The starting design was a 94-residue minibinder that laid two helices against a right-handed beta helix domain-containing protein from Catenulispora.

Target sequence, possibly a single domain: MAKKGEINVNTDGAVIQDIDLVGDIRVEANNVTIRNVRVTAPHGGDRSDWGILQWVGYHGLTVENVEIVGNPDTELRTGIMDPGGVVNVRHCNIHGISKHGIDTTQGVIADNYIHDPYWFAAADGELDSIRISGSPDAGTSLLIQHNALVDVNTVNGAISMFETDGGQPTRVTIDGNYFATWGFSIYAGGASAPTSYIVVKNNVFTKHYKDGYMPVTEWNAHGTGNVWTGNTWEDGRPASASAS

Starting binder: MSLRLELPASRPVRAMLESAARLARRYLRDGDEEARDLARGLLRFLRRNFDTDPDAAYTVLDADGLSEYDADGRRIEVLLGDDDDPPAVLDDVD

Structure prediction before any mutation:
């Protein structure tokens, strides 16, 4: 079903499905499911700040088999924006984003393809496929598993972890993903403060980095529970967390 | 011989296959080896992480779409059945 504009969801447990939307979805309810939807950002007007937003104070958003697509001439800044709820993002095709493909701290991001971003100077170089800004709630974690994360046209990361007023990223597992980036694939969050419980395992990295770039930066090798294991180049040889 | 019925691909699977087809076309037309490497990487990732037939030996993009073939040259899986890009032969296996 074709639809235009913002869909505002305010019923707990609502299911939004089987639509082709030119606009965005704003979720102001818990345990909402969005599945089998295409979200196309409007073209030729004001920038779009999100494709799908879980509003602050809500949790339990599921996004499954969804396409979110931006435009080369009008920004779509964040594909899926979640300032602190739990999300479950699976089987999504997210592309043409100018800042963050997915922005969250907790839940599951699995089986997605995030690719072909559009860089805009006004976005101030904050482009990544997955942004993790702060820590998850006590007792939760973030699993990033079996995603293809591709940006071969900019010098930007795929997974970027940053300490914020919301805390230091922790309890993040990055498992079995495919990375193809020119810049660092992973900003591991150790630039301003030591990290802990960051697990990076069984990922495949391409060897097409710009000179001076490599699979990870800001890795804290001695942080409690930090693990780098089973990561390989495409030829199967071990990919190191260190520059040598 | 095994034959698996065509099923609708999920959005990321279809998008990765379409990306791989476009990248293969760039390689065949322009000699872009990085495009070839990315196409191969996406196809390998798909085989490892999404259900594919264990008998699949290579993949062909042609006028009928994108299909997997066994080592004997039999088509065993149709990954894309329609109409997106013109045919290209991916340099996986001949």
């Amino acid at each position: 079903m074709a639809k235009k504009g913002e869909i505002n969801v305010n019923t707990d447990g609502a299911v939004i499905q089987d639509i082709d939307l030119v606009g965005d979805i704003r979720v102001e309810a818990n345990n909402v499911t969005i599945r089998n939807v295409r979200v196309t950002a409007p073209h030729g007007g004001d920038r779009s700040d999100w494709g799908i937003l879980q509003w602050v104070g809500y949790h339990g958003l599921t996004v499954e088999n969804v396409e979110i697509v931006g435009n080369p001439d009008t920004e779509l800044r964040t594909g899926i924006m979640d300032p602190g709820g739990v999300v479950n993002v699976r089987h999504c095709n997210i592309h043409g984003i100018s800042k963050h493909g997915i922005d969250t701290t907790q839940g599951v991001i699995a089986d997605n393809y995030i690719h072909d971003p559009y860089w805009f100077a006004a976005a101030d170089g904050e482009l990544d496929s997955i942004r993790i800004s702060g820590s998850p709630d006590a007792g939760t974690s973030l699993l990033i598993q079996h995603n293809a994360l591709v940006d071969v046209n900019t010098v930007n990361g795929a997974i970027s972890m940053f300490e914020t007023d919301g805390g230091q990223p922790t309890r993040v597992t990055i498992d079995g993903n495919y990375f193809a980036t020119w810049g660092f694939s992973i900003y591991a969050g150790g630039a301003s403060a030591p990290t802990s419980y960051i697990v990076v395992k069984n990922n495949v990295f391409t060897k097409h980095y710009k000179d001076g770039y490599m699979p990870v930066t800001e890795w804290n090798a001695h942080g409690t529970g930090n693990v780098w294991t089973g990561n390989t180049w495409e030829d199967g040889r071990p990919a190191s967390a260190s520059a040598s | 011989m095994s034959l698996r019925l065509e099923l609708p691909a999920s959005r990321p699977v279809r998008a990765m296959l379409e990306s791989a087809a476009r990248l293969a076309r760039r390689y065949l037309r322009d000699g872009d080896e990085e495009a070839r490497d990315l196409a191969r990487g996406l196809l390998r990732f798909l085989r490892r992480n999404f259900d594919t037939d264990p008998d699949a030996a290579y993949t062909v993009l042609d006028a009928d779409g994108l299909s997997e073939y066994d080592a004997d040259g039999r088509r065993i899986e149709v990954l894309l059945g329609d109409d997106d890009d013109p045919p290209a032969v991916l340099d996986d296996v001949d």

All structures and outcomes described here were computed, and none was measured in an experiment.

On binder helix 1, R11 hydrogen-bonded to target N65, P12 sat against target H91, C92, N112 and Y113, and A15, M16 and S19 gathered around that tyrosine. On helix 2, L38, L42 and F45 covered a largely hydrophobic patch around target Y178. At the edges, binder E34 and D37 met target H208, while binder N49 and F50 touched target H146 and D111, respectively. Each mutant was made from the best design so far, the incumbent.

## Mutant 1

A15T+E34H sharply decreased predicted affinity. Binder A15 had rested against target N93 and Y113, and E34 against target H208, but the mutant could not be placed reliably. A branched threonine may have crowded the alanine's site, though neither mutation was tested alone.

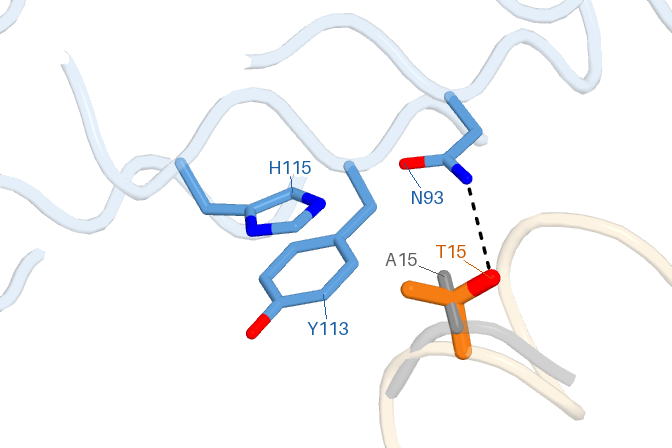
A15T near target N93, Y113 and H115, with the old side chain gray, the new one orange and target residues blue. Throughout, dashed lines are the polar contacts of just the one model drawn; the text goes by what most predictions agree on, which may be fewer bonds.

## Mutant 2

R11E+N49L left predicted affinity about the same. Binder E11 kept the backbone hydrogen bond to target N65 and gained a bond to target N93, perhaps offsetting the like charge of target E67 nearby. Binder L49 still touched target H146, while E34 and F50 lost their contacts.

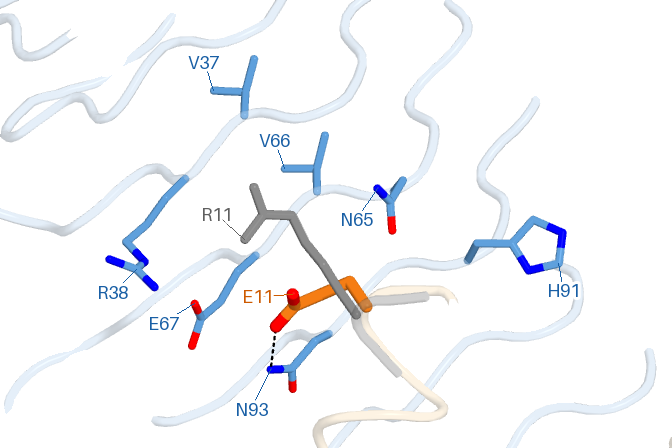
R11E beside target N65, E67 and N93.

## Mutant 3

With D85G, predicted affinity was essentially unchanged. Neither aspartate nor glycine in this binder loop made steady contact with the target, and the start remained the incumbent.

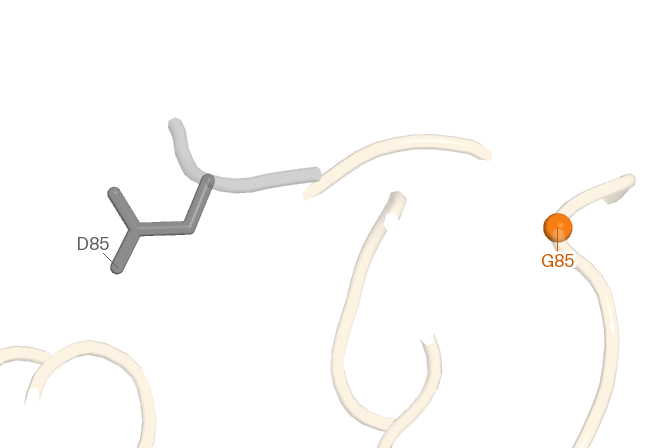
D85G, with the old binder laid onto the new pose and no target residue close enough to draw.

## Mutant 4

R11H+F50H made little difference to predicted affinity. Binder H11 only grazed target N65 and H91, and H50 lost the contact with target D111. New contacts may have compensated: binder S10 reached target E67 and N93, and binder E34 traded target H208 for Y209.

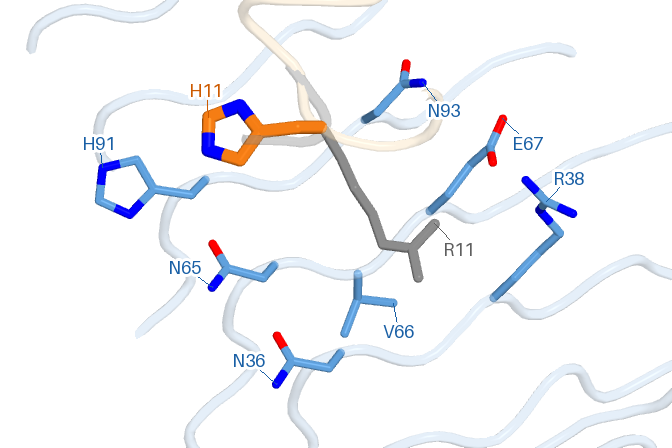
R11H near target N65, E67, H91 and N93.

## Mutant 5

G41H caused a large decrease in predicted affinity. The helix 2 glycine had lightly brushed target Y178 and E234, and with histidine no dependable pose emerged. The ring may have been hard to accommodate where the helix passed close to the target.

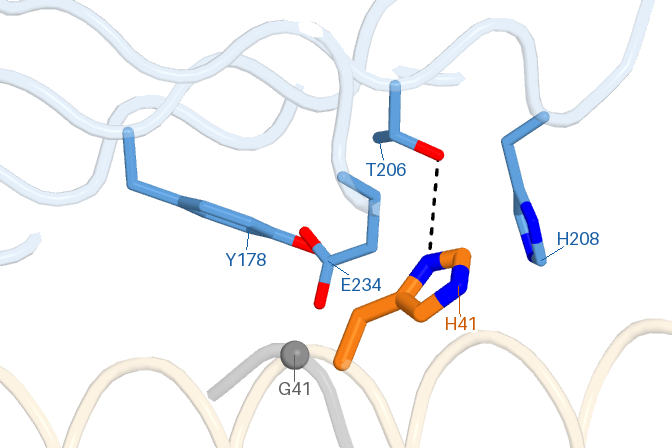
G41H facing target Y178, H208 and E234.

## Mutant 6

Predicted affinity decreased steeply with A15L, and the binder's placement became uncertain. Alanine had needed room for only a methyl group against target N93 and Y113. Together with the threonine mutant, this suggested a tight site on helix 1.

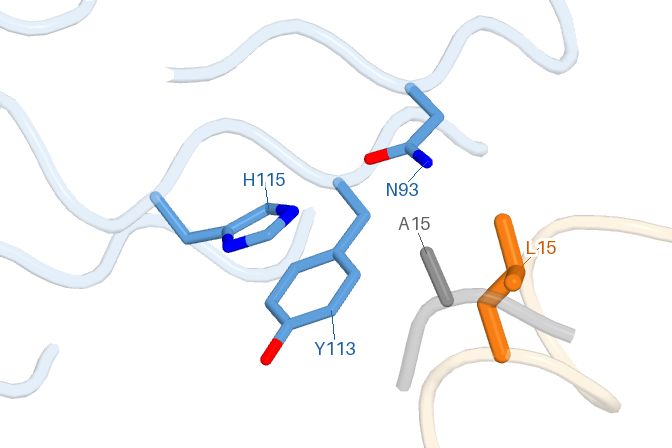
A15L beside target N93, Y113 and H115.

## Mutant 7

P12A increased predicted affinity and became the incumbent. The helix 1 alanine gave up proline's contacts with target C92 and Y113, stayed against H91 and N112, and formed a backbone-to-backbone hydrogen bond with H91. Binder S10 also hydrogen-bonded to that histidine. Unlike proline, alanine has a backbone NH to donate, which plausibly explained the gain.

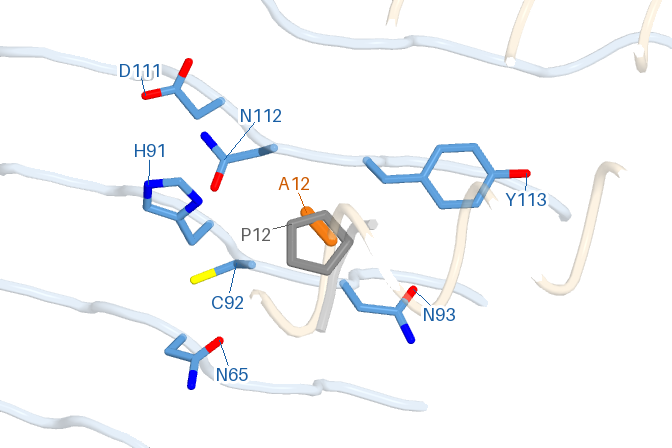
P12A among target H91, C92, N112 and Y113.

## Mutant 8

N49H brought no clear change in predicted affinity. At the end of helix 2, histidine preserved the incumbent's hydrogen bond to target H146 and added another to the backbone of target G176, while binder F45 reached target N177. Polar bonds at a rim compete with water, which may be why the addition earned so little.

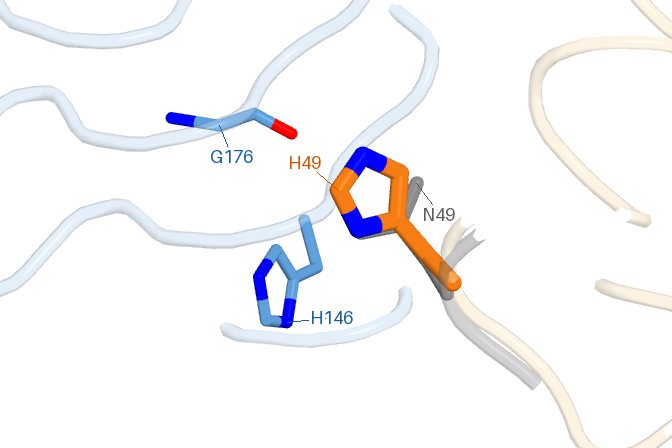
N49H beside target H146 and G176.

## Mutant 9

S19L+N49T decreased predicted affinity. Binder L19 lost serine's hydrogen bond to target Y113 and scarcely met the ring. Binder T49 touched target H146 without hydrogen-bonding, and binder L38 lost target V150. Since position 49 had tolerated other residues, the serine was the likelier loss, though it was not isolated.

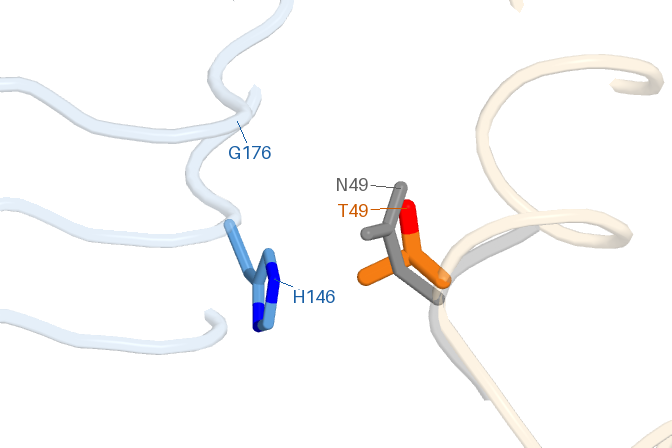
N49T near target H146 and G176.

## Mutant 10

Predicted affinity held roughly level with N49Y. The tyrosine lay against target H146 and G176 without asparagine's hydrogen bond, and binder F45 picked up target N177. That bond therefore seemed replaceable, but the incumbent stood.

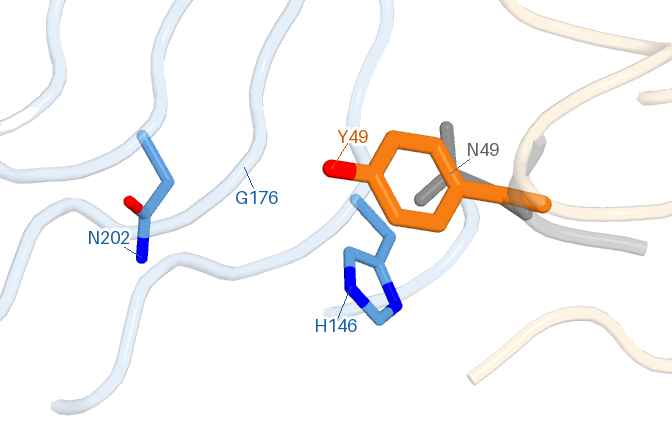
N49Y with target H146, G176 and N202.

## Mutant 11

R48S+F50D greatly decreased predicted affinity, leaving no trustworthy pose. Binder R48 had only skimmed target V204, whereas the loop residue F50 had leaned on target H91 and D111. An aspartate there may have been repelled by target D111, although R48S could have contributed.

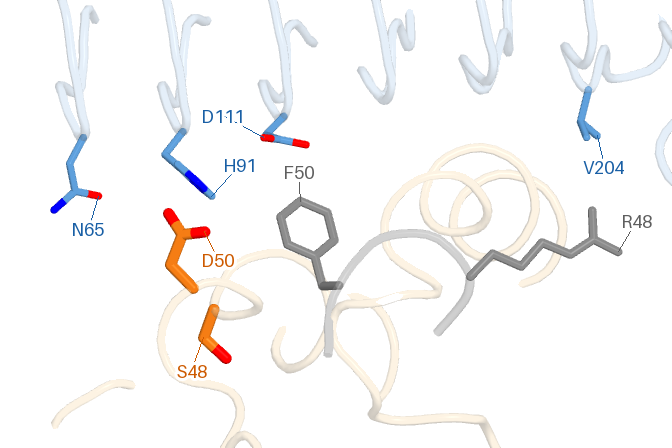
F50D and R48S laid onto the earlier design's pose, near target H91, D111 and V204.

## Mutant 12

A9G+S10H was about neutral for predicted affinity. In this binder loop, G9 stayed marginal, and position 10 switched its hydrogen bond from target H91 to N65. Binder A12 lost its backbone bond to target H91 and its contact with N112, so that bond may not have been the whole benefit of P12A.

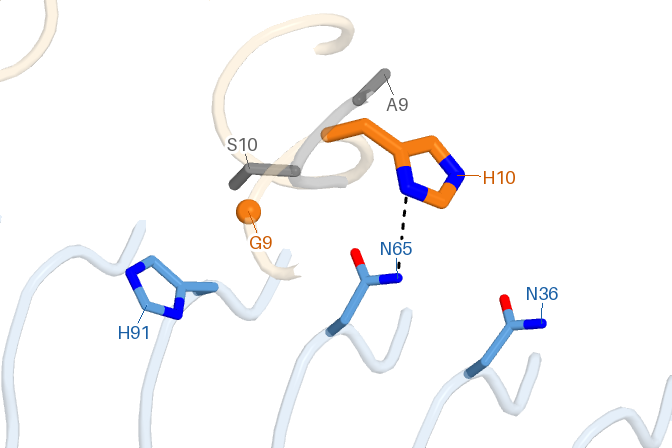
S10H and A9G near target N36, N65 and H91.

## Mutant 13

A decrease in predicted affinity followed R11L+L42F. Binder L11 kept its backbone bond to target N65 but lost arginine's side-chain bonds to target N36 and N65. Binder F42 reached beyond target Y178 to Y113 and V150, and binder M16 gained target A148. However, binder L38 lost target V150, and S10 lost its bond to target H91. The added hydrophobic contact apparently did not cover the losses, and neither mutation could be blamed alone.

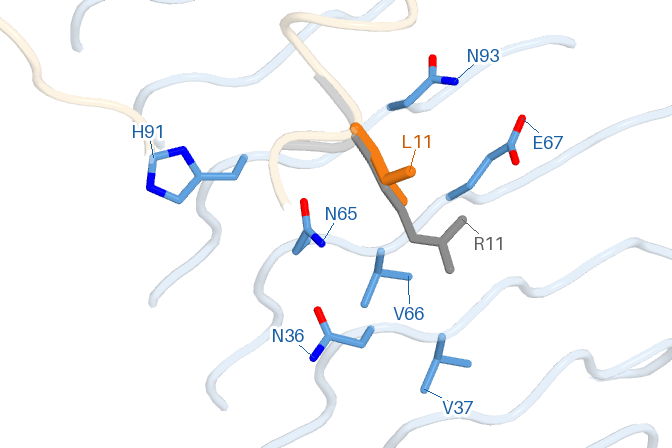
R11L beside target N36, N65, V66 and E67.

## Mutant 14

R11T+G41Y decreased predicted affinity. Binder T11 exchanged arginine's side-chain bonds for a bond to target N93, while Y41 lay against target Y178 and hydrogen-bonded to target E234. Meanwhile, binder S10 and A12 lost their bonds to target H91, and N49 its packing against target H146. Making room for tyrosine may have shifted the binder, but its effect was not separated from that of R11T.

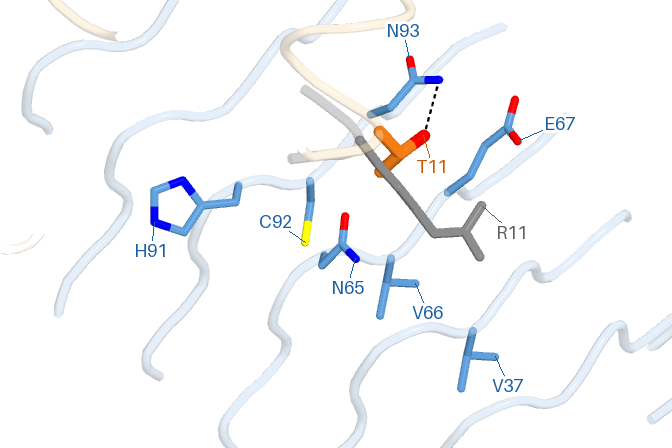
R11T among target N65, E67, C92 and N93.

## Mutant 15

With R36L+A57P, predicted affinity increased, and both mutations were carried forward. Neither position 36 in helix 2 nor position 57 in a loop had steady target contact before or after. Elsewhere, binder D37 gained a salt bridge to target K207, and F45 met target N177. An indirect effect on the binder's shape was plausible, with the credit unresolved between the two.

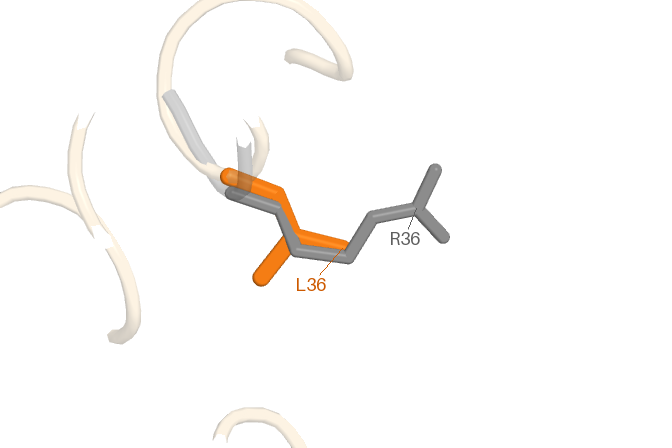
R36L, with no target residue close enough to draw.

## Mutant 16

F50H decreased predicted affinity. Histidine kept only a glancing contact with target D111, and binder D37 lost its salt bridge to target K207. The less polar phenylalanine may have seated the loop better here, although F50H had been tolerated alongside R11H in the starting design.

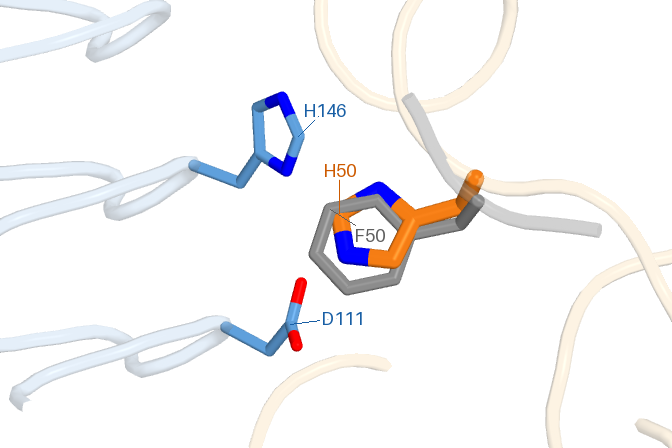
F50H near target D111 and H146.

## Mutant 17

D85G increased predicted affinity on this incumbent and was kept. The loop position still had no steady target contact. Binder D37 gained a hydrogen bond and close contact with target H208 while losing its packing against K207. The contacts did not explain why a mutation that was neutral in the start helped here.

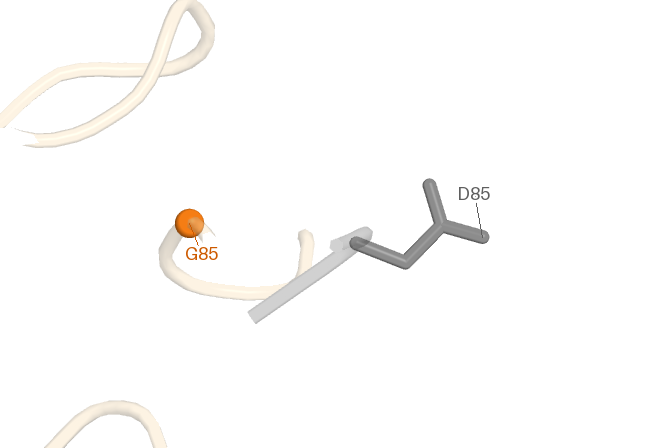
D85G, with the old binder overlaid on the new pose and no target residue within drawing range.

The best design overall carried P12A+R36L+A57P+D85G and showed a large increase in predicted affinity over the start.

Final binder: MSLRLELPASRAVRAMLESAARLARRYLRDGDEEALDLARGLLRFLRRNFDTDPDAPYTVLDADGLSEYDADGRRIEVLLGDDDGPPAVLDDVD

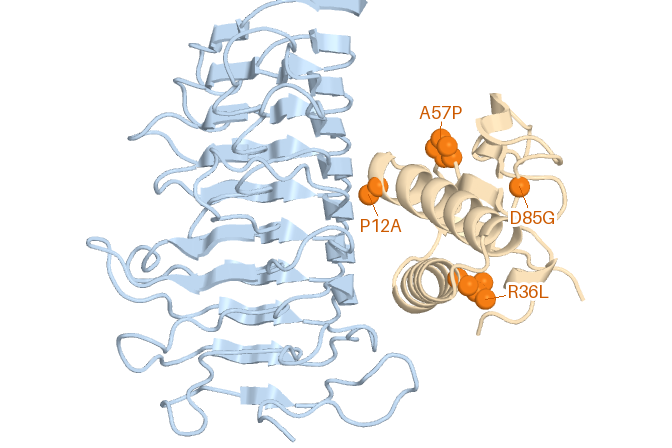
The final complex, with the target pale blue, the binder pale orange and side chains that differ from the start as orange spheres.

The predictions favored a close fit of helix 1 against the target. That meant alanine over proline at binder position 12, beside target H91, and a small alanine at 15, against target N93 and Y113. Binder S19 probably helped by hydrogen-bonding to target Y113. Binder R11 bonded to target N36 and N65, although paired mutants of the start tolerated its replacement.

On helix 2, the favored designs kept hydrophobic L38, L42 and F45 around target Y178, and acidic D37 near target K207 and H208, though none of these was varied alone. Glycine was preferred at binder position 41 and phenylalanine at 50, while 49 accepted varied side chains. Binder L36, P57 and G85 were favored in combination without steady target contact. The predictions argued against larger residues at 15 and against histidine at 41 or, in the later background, at 50. Less certainly, they disfavored other bulk at 19 or 41 and a negative charge facing target D111.